A leucine flanked by two glycines sits in a loop of bacterial ureidoglycolate hydrolase, offering a greasy side chain between neighbors that have none. That loop was part of the site for the nanobody design followed here, in which a script made swaps and each mutant was compared with the best version so far, the working design. All structures and binding changes came from a prediction model's assessment of each variant, and none was measured.

The target sequence: MQIEAVNVLESDFSPYGRVYDMKSSQGSTDPATRTIHSEGPGWSDSYTVNPLISSNGSLGFTLGSACPFSSAKMERHLLTEEALFCAADPIVLAVAAPTEEDYPSAENIRAFVIEPGTVVVLNKGTWHDACHGVERAAHYYWMATCGLGASPWVEVKGGPVLVTAPEPANG

The starting nanobody: QVQLQESGGGLVQPGGSLRLSCAASGDISSILATGWYRQSPGKQRELVATINLQGEAEHVYSVKGRFTISRENAKNAWYLQMNSLKPEDTGVYYCHAGNFMGSDSWGQGTQVTVSS

Here is the predicted structure of the unmutated complex.
Amino acid sequence: MQIEAVNVLESDFSPYGRVYDMKSSQGSTDPATRTIHSEGPGWSDSYTVNPLISSNGSLGFTLGSACPFSSAKMERHLLTEEALFCAADPIVLAVAAPTEEDYPSAENIRAFVIEPGTVVVLNKGTWHDACHGVERAAHYYWMATCGLGASPWVEVKGGPVLVTAPEPANG
Amino acid sequence: QVQLQESGGGLVQPGGSLRLSCAASGDISSILATGWYRQSPGKQRELVATINLQGEAEHVYSVKGRFTISRENAKNAWYLQMNSLKPEDTGVYYCHAGNFMGSDSWGQGTQVTVSS
């Protein structure tokens, strides 16, 4: 099975989590994803009104290989959300929403491109793989509560799923 | 280091109940979350239920509504109440504690066998 990632800002991500477009000057009116924009001499900022995660967070830094990649196993975190954002280069995140099963299924996997300035927050329990770079290996940051115990990587039923990145918009 | 001791396993008929207990000693102030895992023969250890310091508990879908994790802070203990047991629940159950340093502590395991 093969899927192509789509831009997270152009998709309905709500089954998996929340999306913040930190570069938007208007912000979001959705209470769950609201941002506050402010500015002063030589600077401007936006910040999220709601916390990204519900408890104390550690910051992680991970290197993912380039797309395409094969998603054969996924993990989930029942007690913490996970915020994710790229360091410099765009990344791809494969996810599956929770179901009445304790494993992810290939038919339910979706993949999303996260560009610089976009922050994704996975709901507790959302199945996910490690992120991968769109054109080349890429580092990304994540924030979650660590020390809650190892989450087993679970085989994708009907997998693996080959995940591809979209063609660059300006080639 | 945190030392963990399980108890409460045994042989039970389908539809029966068991209550597992875990007692912690040692450096318990470092614990962030506690839980129960199980390992069936020939399979990897899997999460069953987990509970954090705030008392927020989560259970995997296959045990939801049948198993309940709980904590007793005064005794540094946590429990797994297992009701409506099925043969699929057979395995070795391990209590677990995670700490803010990222290390895991495990008990020795207690056997739960569900058969007619």

Positions are numbered sequentially along each chain, without an antibody numbering scheme. In the starting model, that leucine, target L148, lay against A33 in the nanobody's CDR1. Binder L32 and H96 rested on the flanking glycines, while binder N99 and Y37 hydrogen bonded to the loop's backbone. Nearby, target L78 and L79 met binder L47, T50 and E58. The nanobody's framework residues V60, Y61 and S62 engaged target E100 and D102, and binder E56 formed a salt bridge with target K124.

The first mutant, G to D at position 98 in CDR3, was predicted to impair binding severely. The glycine had only grazed target G147, and with aspartate there the model could not place the nanobody with confidence. A likely reason is that a charged side chain had little room so close to the target loop.

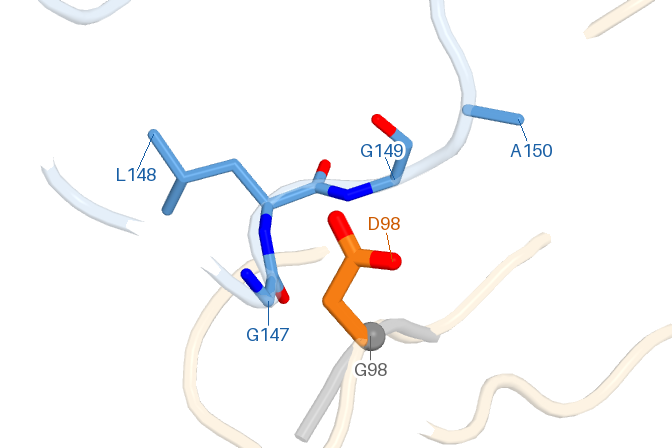
G to D at position 98, laid onto the earlier design's pose, with the old residue in gray, the new in orange and target G147, L148, G149 and A150 in blue. Each close-up shows one of several predicted models, with close polar atoms joined by dashes; the description keeps to bonds found in a majority of the models.

Swapping N to D at position 99 left predicted binding about the same. The backbone hydrogen bond between binder N99 and target G147 gave way to a faint contact, apparently at little cost. The starting sequence remained the working design.

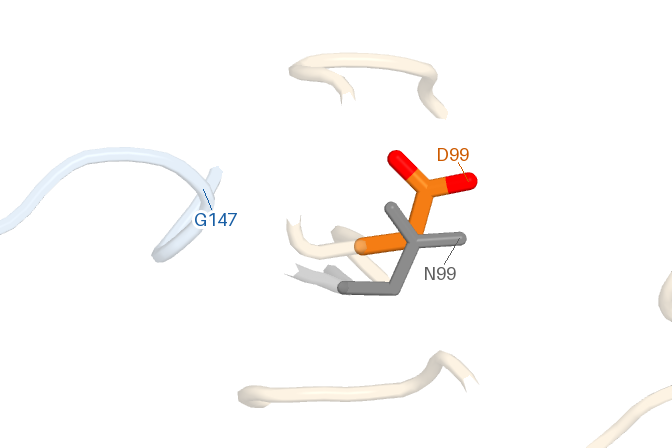
N to D at position 99, with target G147.

A to G at position 33 in CDR1 was predicted to improve binding. Alanine had pressed against target L148, whereas glycine only brushed target G147 and L148. Less contact does not by itself explain a gain, but removing the methyl group may have relieved crowding or let the backbone settle more comfortably. This mutant became the working design.

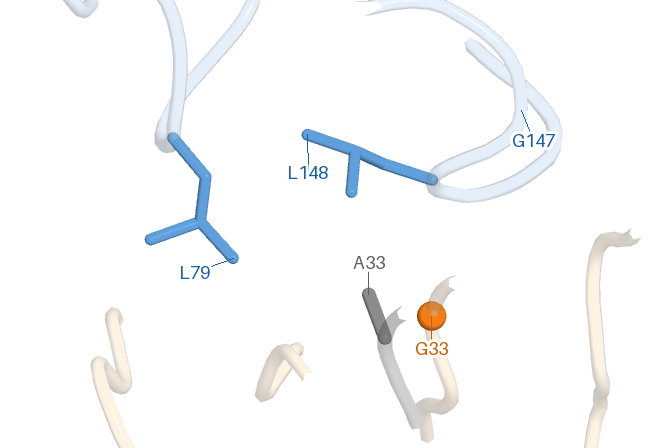
A to G at position 33, with target L79, G147 and L148.

In CDR2, N to L at position 52 was computed to be unfavorable. The asparagine had skimmed target L79 and L148. Leucine leaned on both, and binder E56 also came to rest on target L79. Leucine against leucine usually looks attractive, so these contacts do not account for the loss. The asparagine stayed.

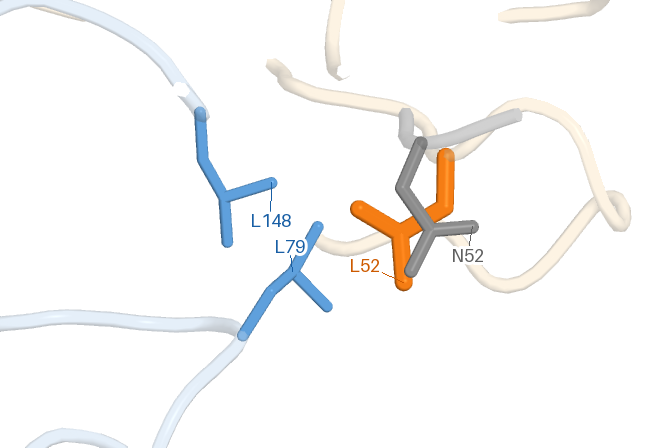
N to L at position 52, with target L79 and L148.

E to L at position 56 was expected to reduce affinity sharply. The glutamate's salt bridge with target K124 disappeared, and the leucine lay against target L79 instead. The new hydrophobic contact seems to have been a poor substitute for the charge pair, and the swap was dropped.

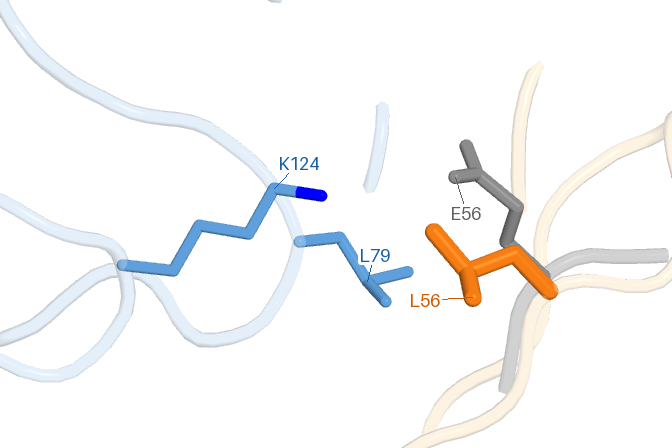
E to L at position 56, with target L79 and K124.

The next mutant combined E to D at position 58 with D to Q at position 104, for a predicted loss. Binder E58 had reached both target L78 and L79, but aspartate, shorter by a methylene, reached only L78. At position 104, a light touch on target G149 and A150 became firmer contact with A150. The shorter reach at 58 is a plausible cause, although neither swap was tested alone. Both were discarded.

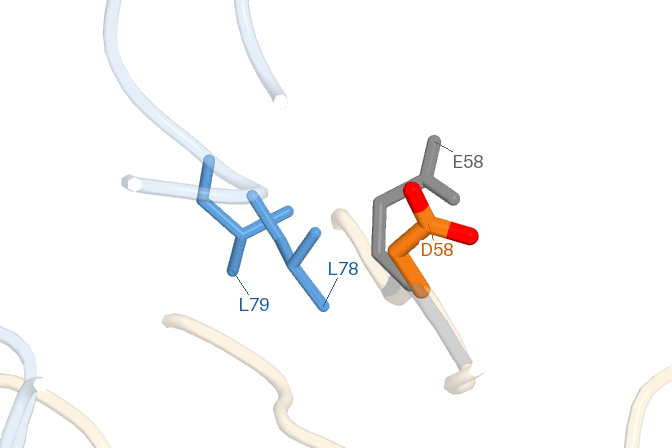
E to D at position 58, with target L78 and L79.

T to P at position 34 was predicted to destabilize the complex greatly. Threonine had made only marginal contact with target L148, and proline made no lasting contact at all. So small a difference suggests that the trouble lay within the nanobody: proline restricts the backbone and removes its amide hydrogen, which could have distorted the end of CDR1. The working design was unchanged.

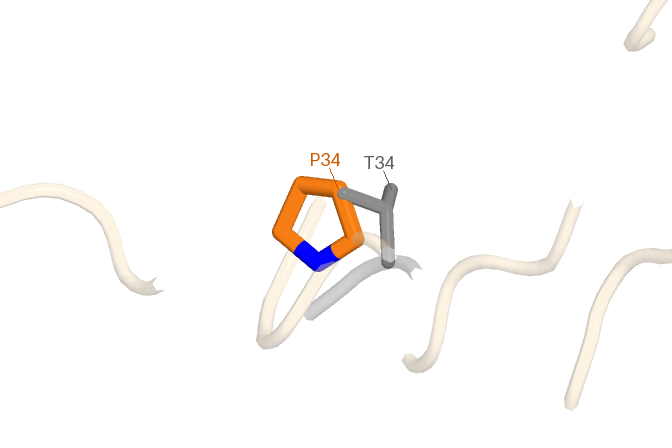
T to P at position 34, with no target residue close enough to draw.

G to V at position 33 brought a large predicted loss. Where glycine had sat lightly beside target G147 and L148, valine left the model without a reliable binding arrangement. Since even alanine had fared worse than glycine, the branched side chain was probably too big for the space. Glycine was retained.

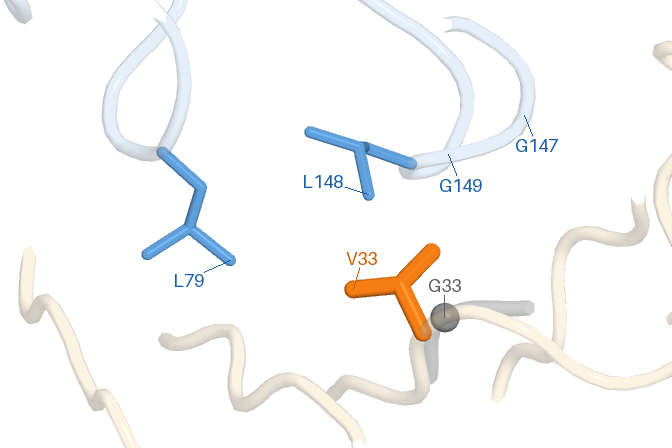
G to V at position 33, with target L79, G147, L148 and G149.

Pairing G to Y at position 33 with N to I at position 52 was computed to be strongly unfavorable. Both original residues had been just within reach of target L148, and the mutant's placement was too uncertain to read contacts from. Tyrosine fits the idea of crowding at 33, but isoleucine may have contributed, given the earlier result with leucine at 52. Neither was kept.

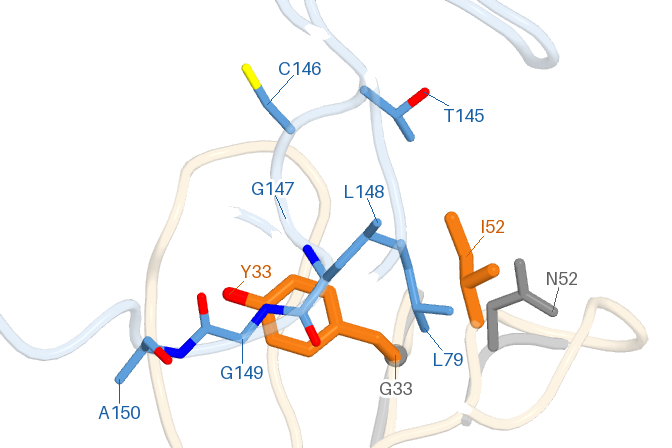
G to Y at position 33 and N to I at position 52, laid onto the earlier design's pose, with target L79 and T145 through A150.

T to V at position 34 was expected to enhance affinity. Valine grazed target L148 just as threonine had, so the contacts offer no explanation. The two residues have nearly the same shape, with a methyl in valine replacing threonine's hydroxyl. Valine may have suited the nanobody's own packing better while, unlike proline, preserving a normal backbone. It joined G33 in the working design.

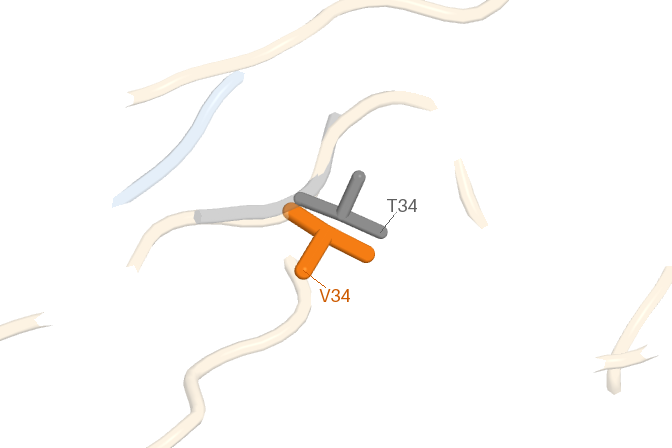
T to V at position 34, with no target residue near enough to show.

In CDR3, M to F at position 101 made no appreciable difference to predicted binding. Neither side chain stayed in contact with the target, so the aromatic ring presumably had nothing to work with. Methionine remained.

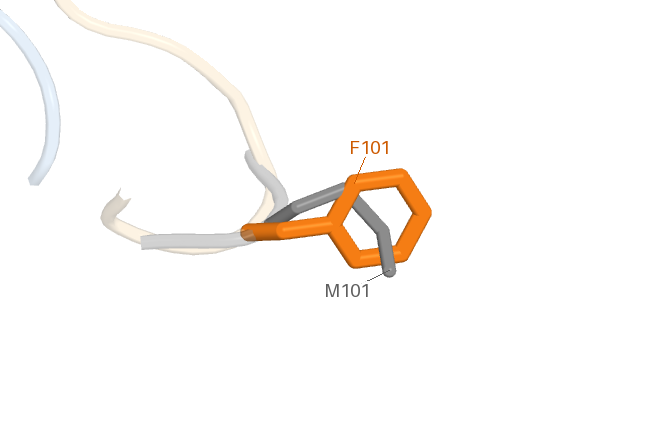
M to F at position 101, with no target residue in drawing range.

T to F at position 50 in CDR2 was predicted to impair binding badly. Threonine had been tucked against target L78 and L79, and with phenylalanine the model found no convincing way to dock the nanobody. A hydrophobic side chain is a reasonable match for leucines, but this rigid ring was probably too large. The swap was set aside.

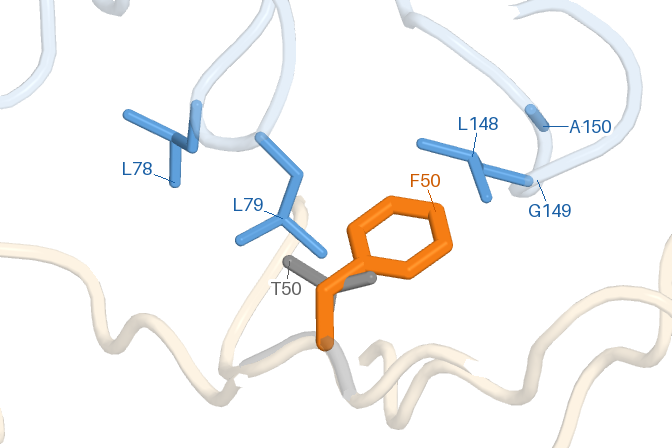
T to F at position 50, with target L78, L79, L148, G149 and A150.

Q to N at position 54 was computed to be neutral. The swap shortened an amide side chain that had no persistent contact with the target before or after, and it was not carried forward.

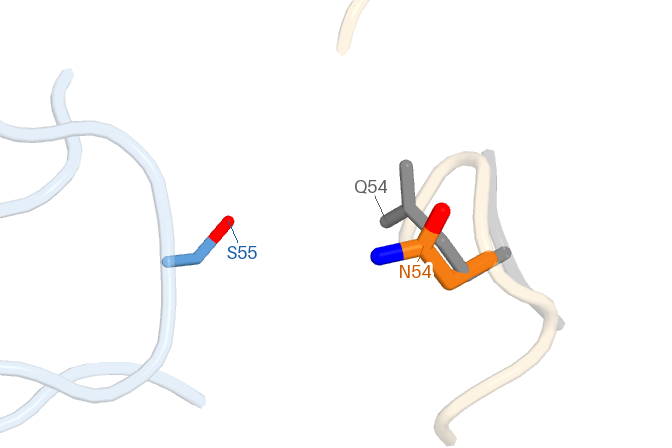
Q to N at position 54, with target S55.

Together, T to I at position 50 and F to Y at position 100 were predicted to stabilize the complex. Threonine had contacted target L78 and L79, whereas isoleucine spanned target L79 and L148, linking two loops of the site. Binder N99 regained its backbone hydrogen bond to target G147, which had lapsed along the way, while binder L47 lost a contact with target P152.

Position 100 stayed clear of steady target contact with either ring. That makes isoleucine, hydrophobic but smaller than phenylalanine, the more tempting explanation, although no mutant separated the two effects. Both swaps entered the working design.

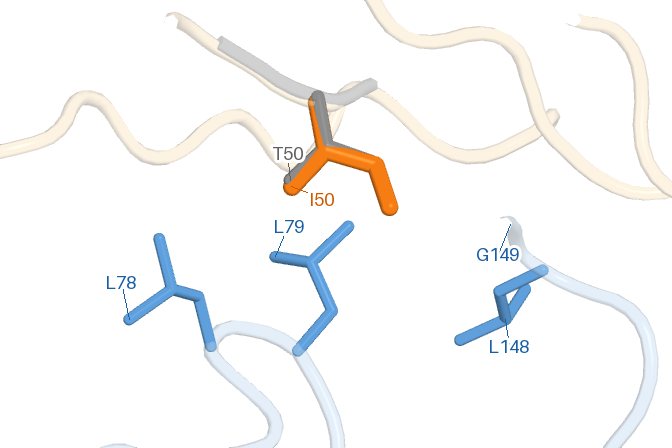
T to I at position 50, with target L78, L79, L148 and G149.

S to N at position 30, combined with N to D at position 99, left the expected affinity essentially unchanged. Position 30 had no stable target contact in either form, and binder L47 recovered its contact with target P152. This time aspartate at 99 kept the hydrogen bond to target G147, a reminder that a bond between backbones need not depend on a particular side chain. Neither swap was adopted.

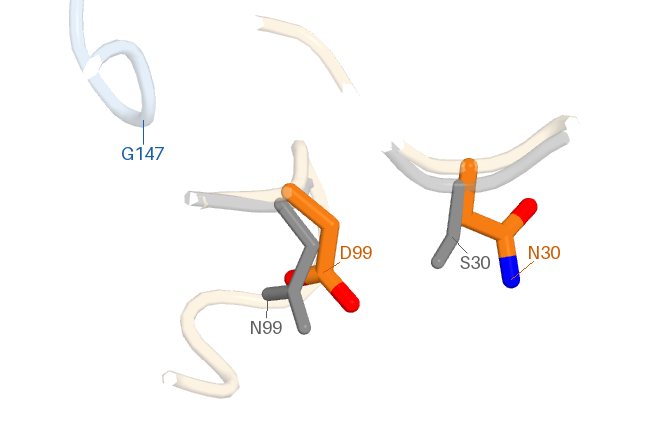
S to N at position 30 and N to D at position 99, with target G147.

Q to N at position 54, tried on the updated working design, gave neither a predicted gain nor a predicted loss. As before, neither amide held on to the target, and glutamine stayed.

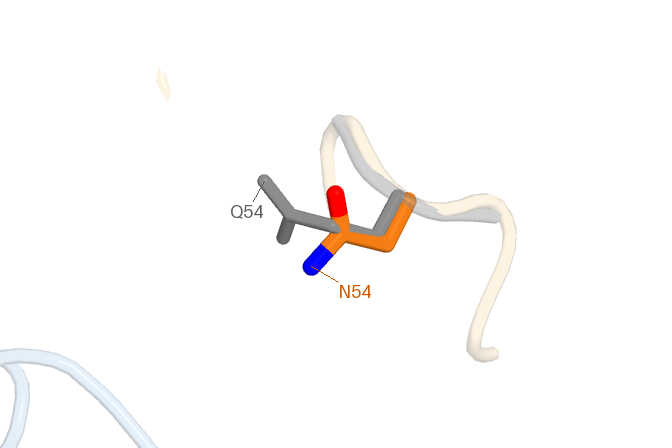
Q to N at position 54, with no target residue close enough to appear.

The best design overall therefore carried A to G at position 33, T to V at position 34, T to I at position 50 and F to Y at position 100. It was predicted to bind far better than the starting nanobody, and its interface was modelled with confidence.

Its sequence: QVQLQESGGGLVQPGGSLRLSCAASGDISSILGVGWYRQSPGKQRELVAIINLQGEAEHVYSVKGRFTISRENAKNAWYLQMNSLKPEDTGVYYCHAGNYMGSDSWGQGTQVTVSS

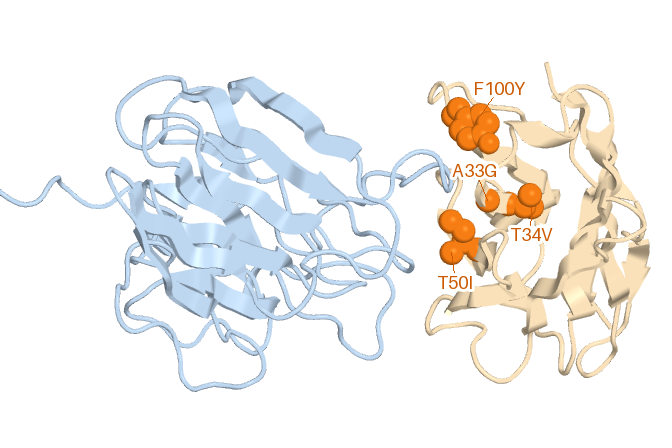
The whole final complex, with the target in pale blue, the nanobody in pale orange and the side chains that differ from the start as orange spheres.

For this target, the predictions favored a close, uncrowded fit around the loop containing L148. In the final model, binder L32, Y37, H96 and W106 lined the target's G147 to P152 stretch, with hydrogen bonds from binder Y37 and the backbone of binder N99. Binder L47, I50 and E58 covered the target leucines, and binder V60, Y61 and S62 held target E100 and D102 through packing and hydrogen bonds. Of these binder positions, only 50, 58 and 99 were varied, so the case for the others rests on modelled contacts alone.

The preferred side chains on the binder were glycine at 33 and 98, valine at 34 and a medium-sized hydrophobic residue at 50, where isoleucine was tested only alongside tyrosine at 100. The predictions also favored keeping asparagine at 52 and glutamate at 56, even though the salt bridge to target K124 was not among the final contacts, and more tentatively glutamate at 58. The swaps tried at 30, 54, 99 and 101 mattered little. What the predictions argued against was added bulk at 33, aspartate at 98, proline at 34, an aromatic ring at 50, and leucine at 52 or 56, however inviting the target's own leucines might look.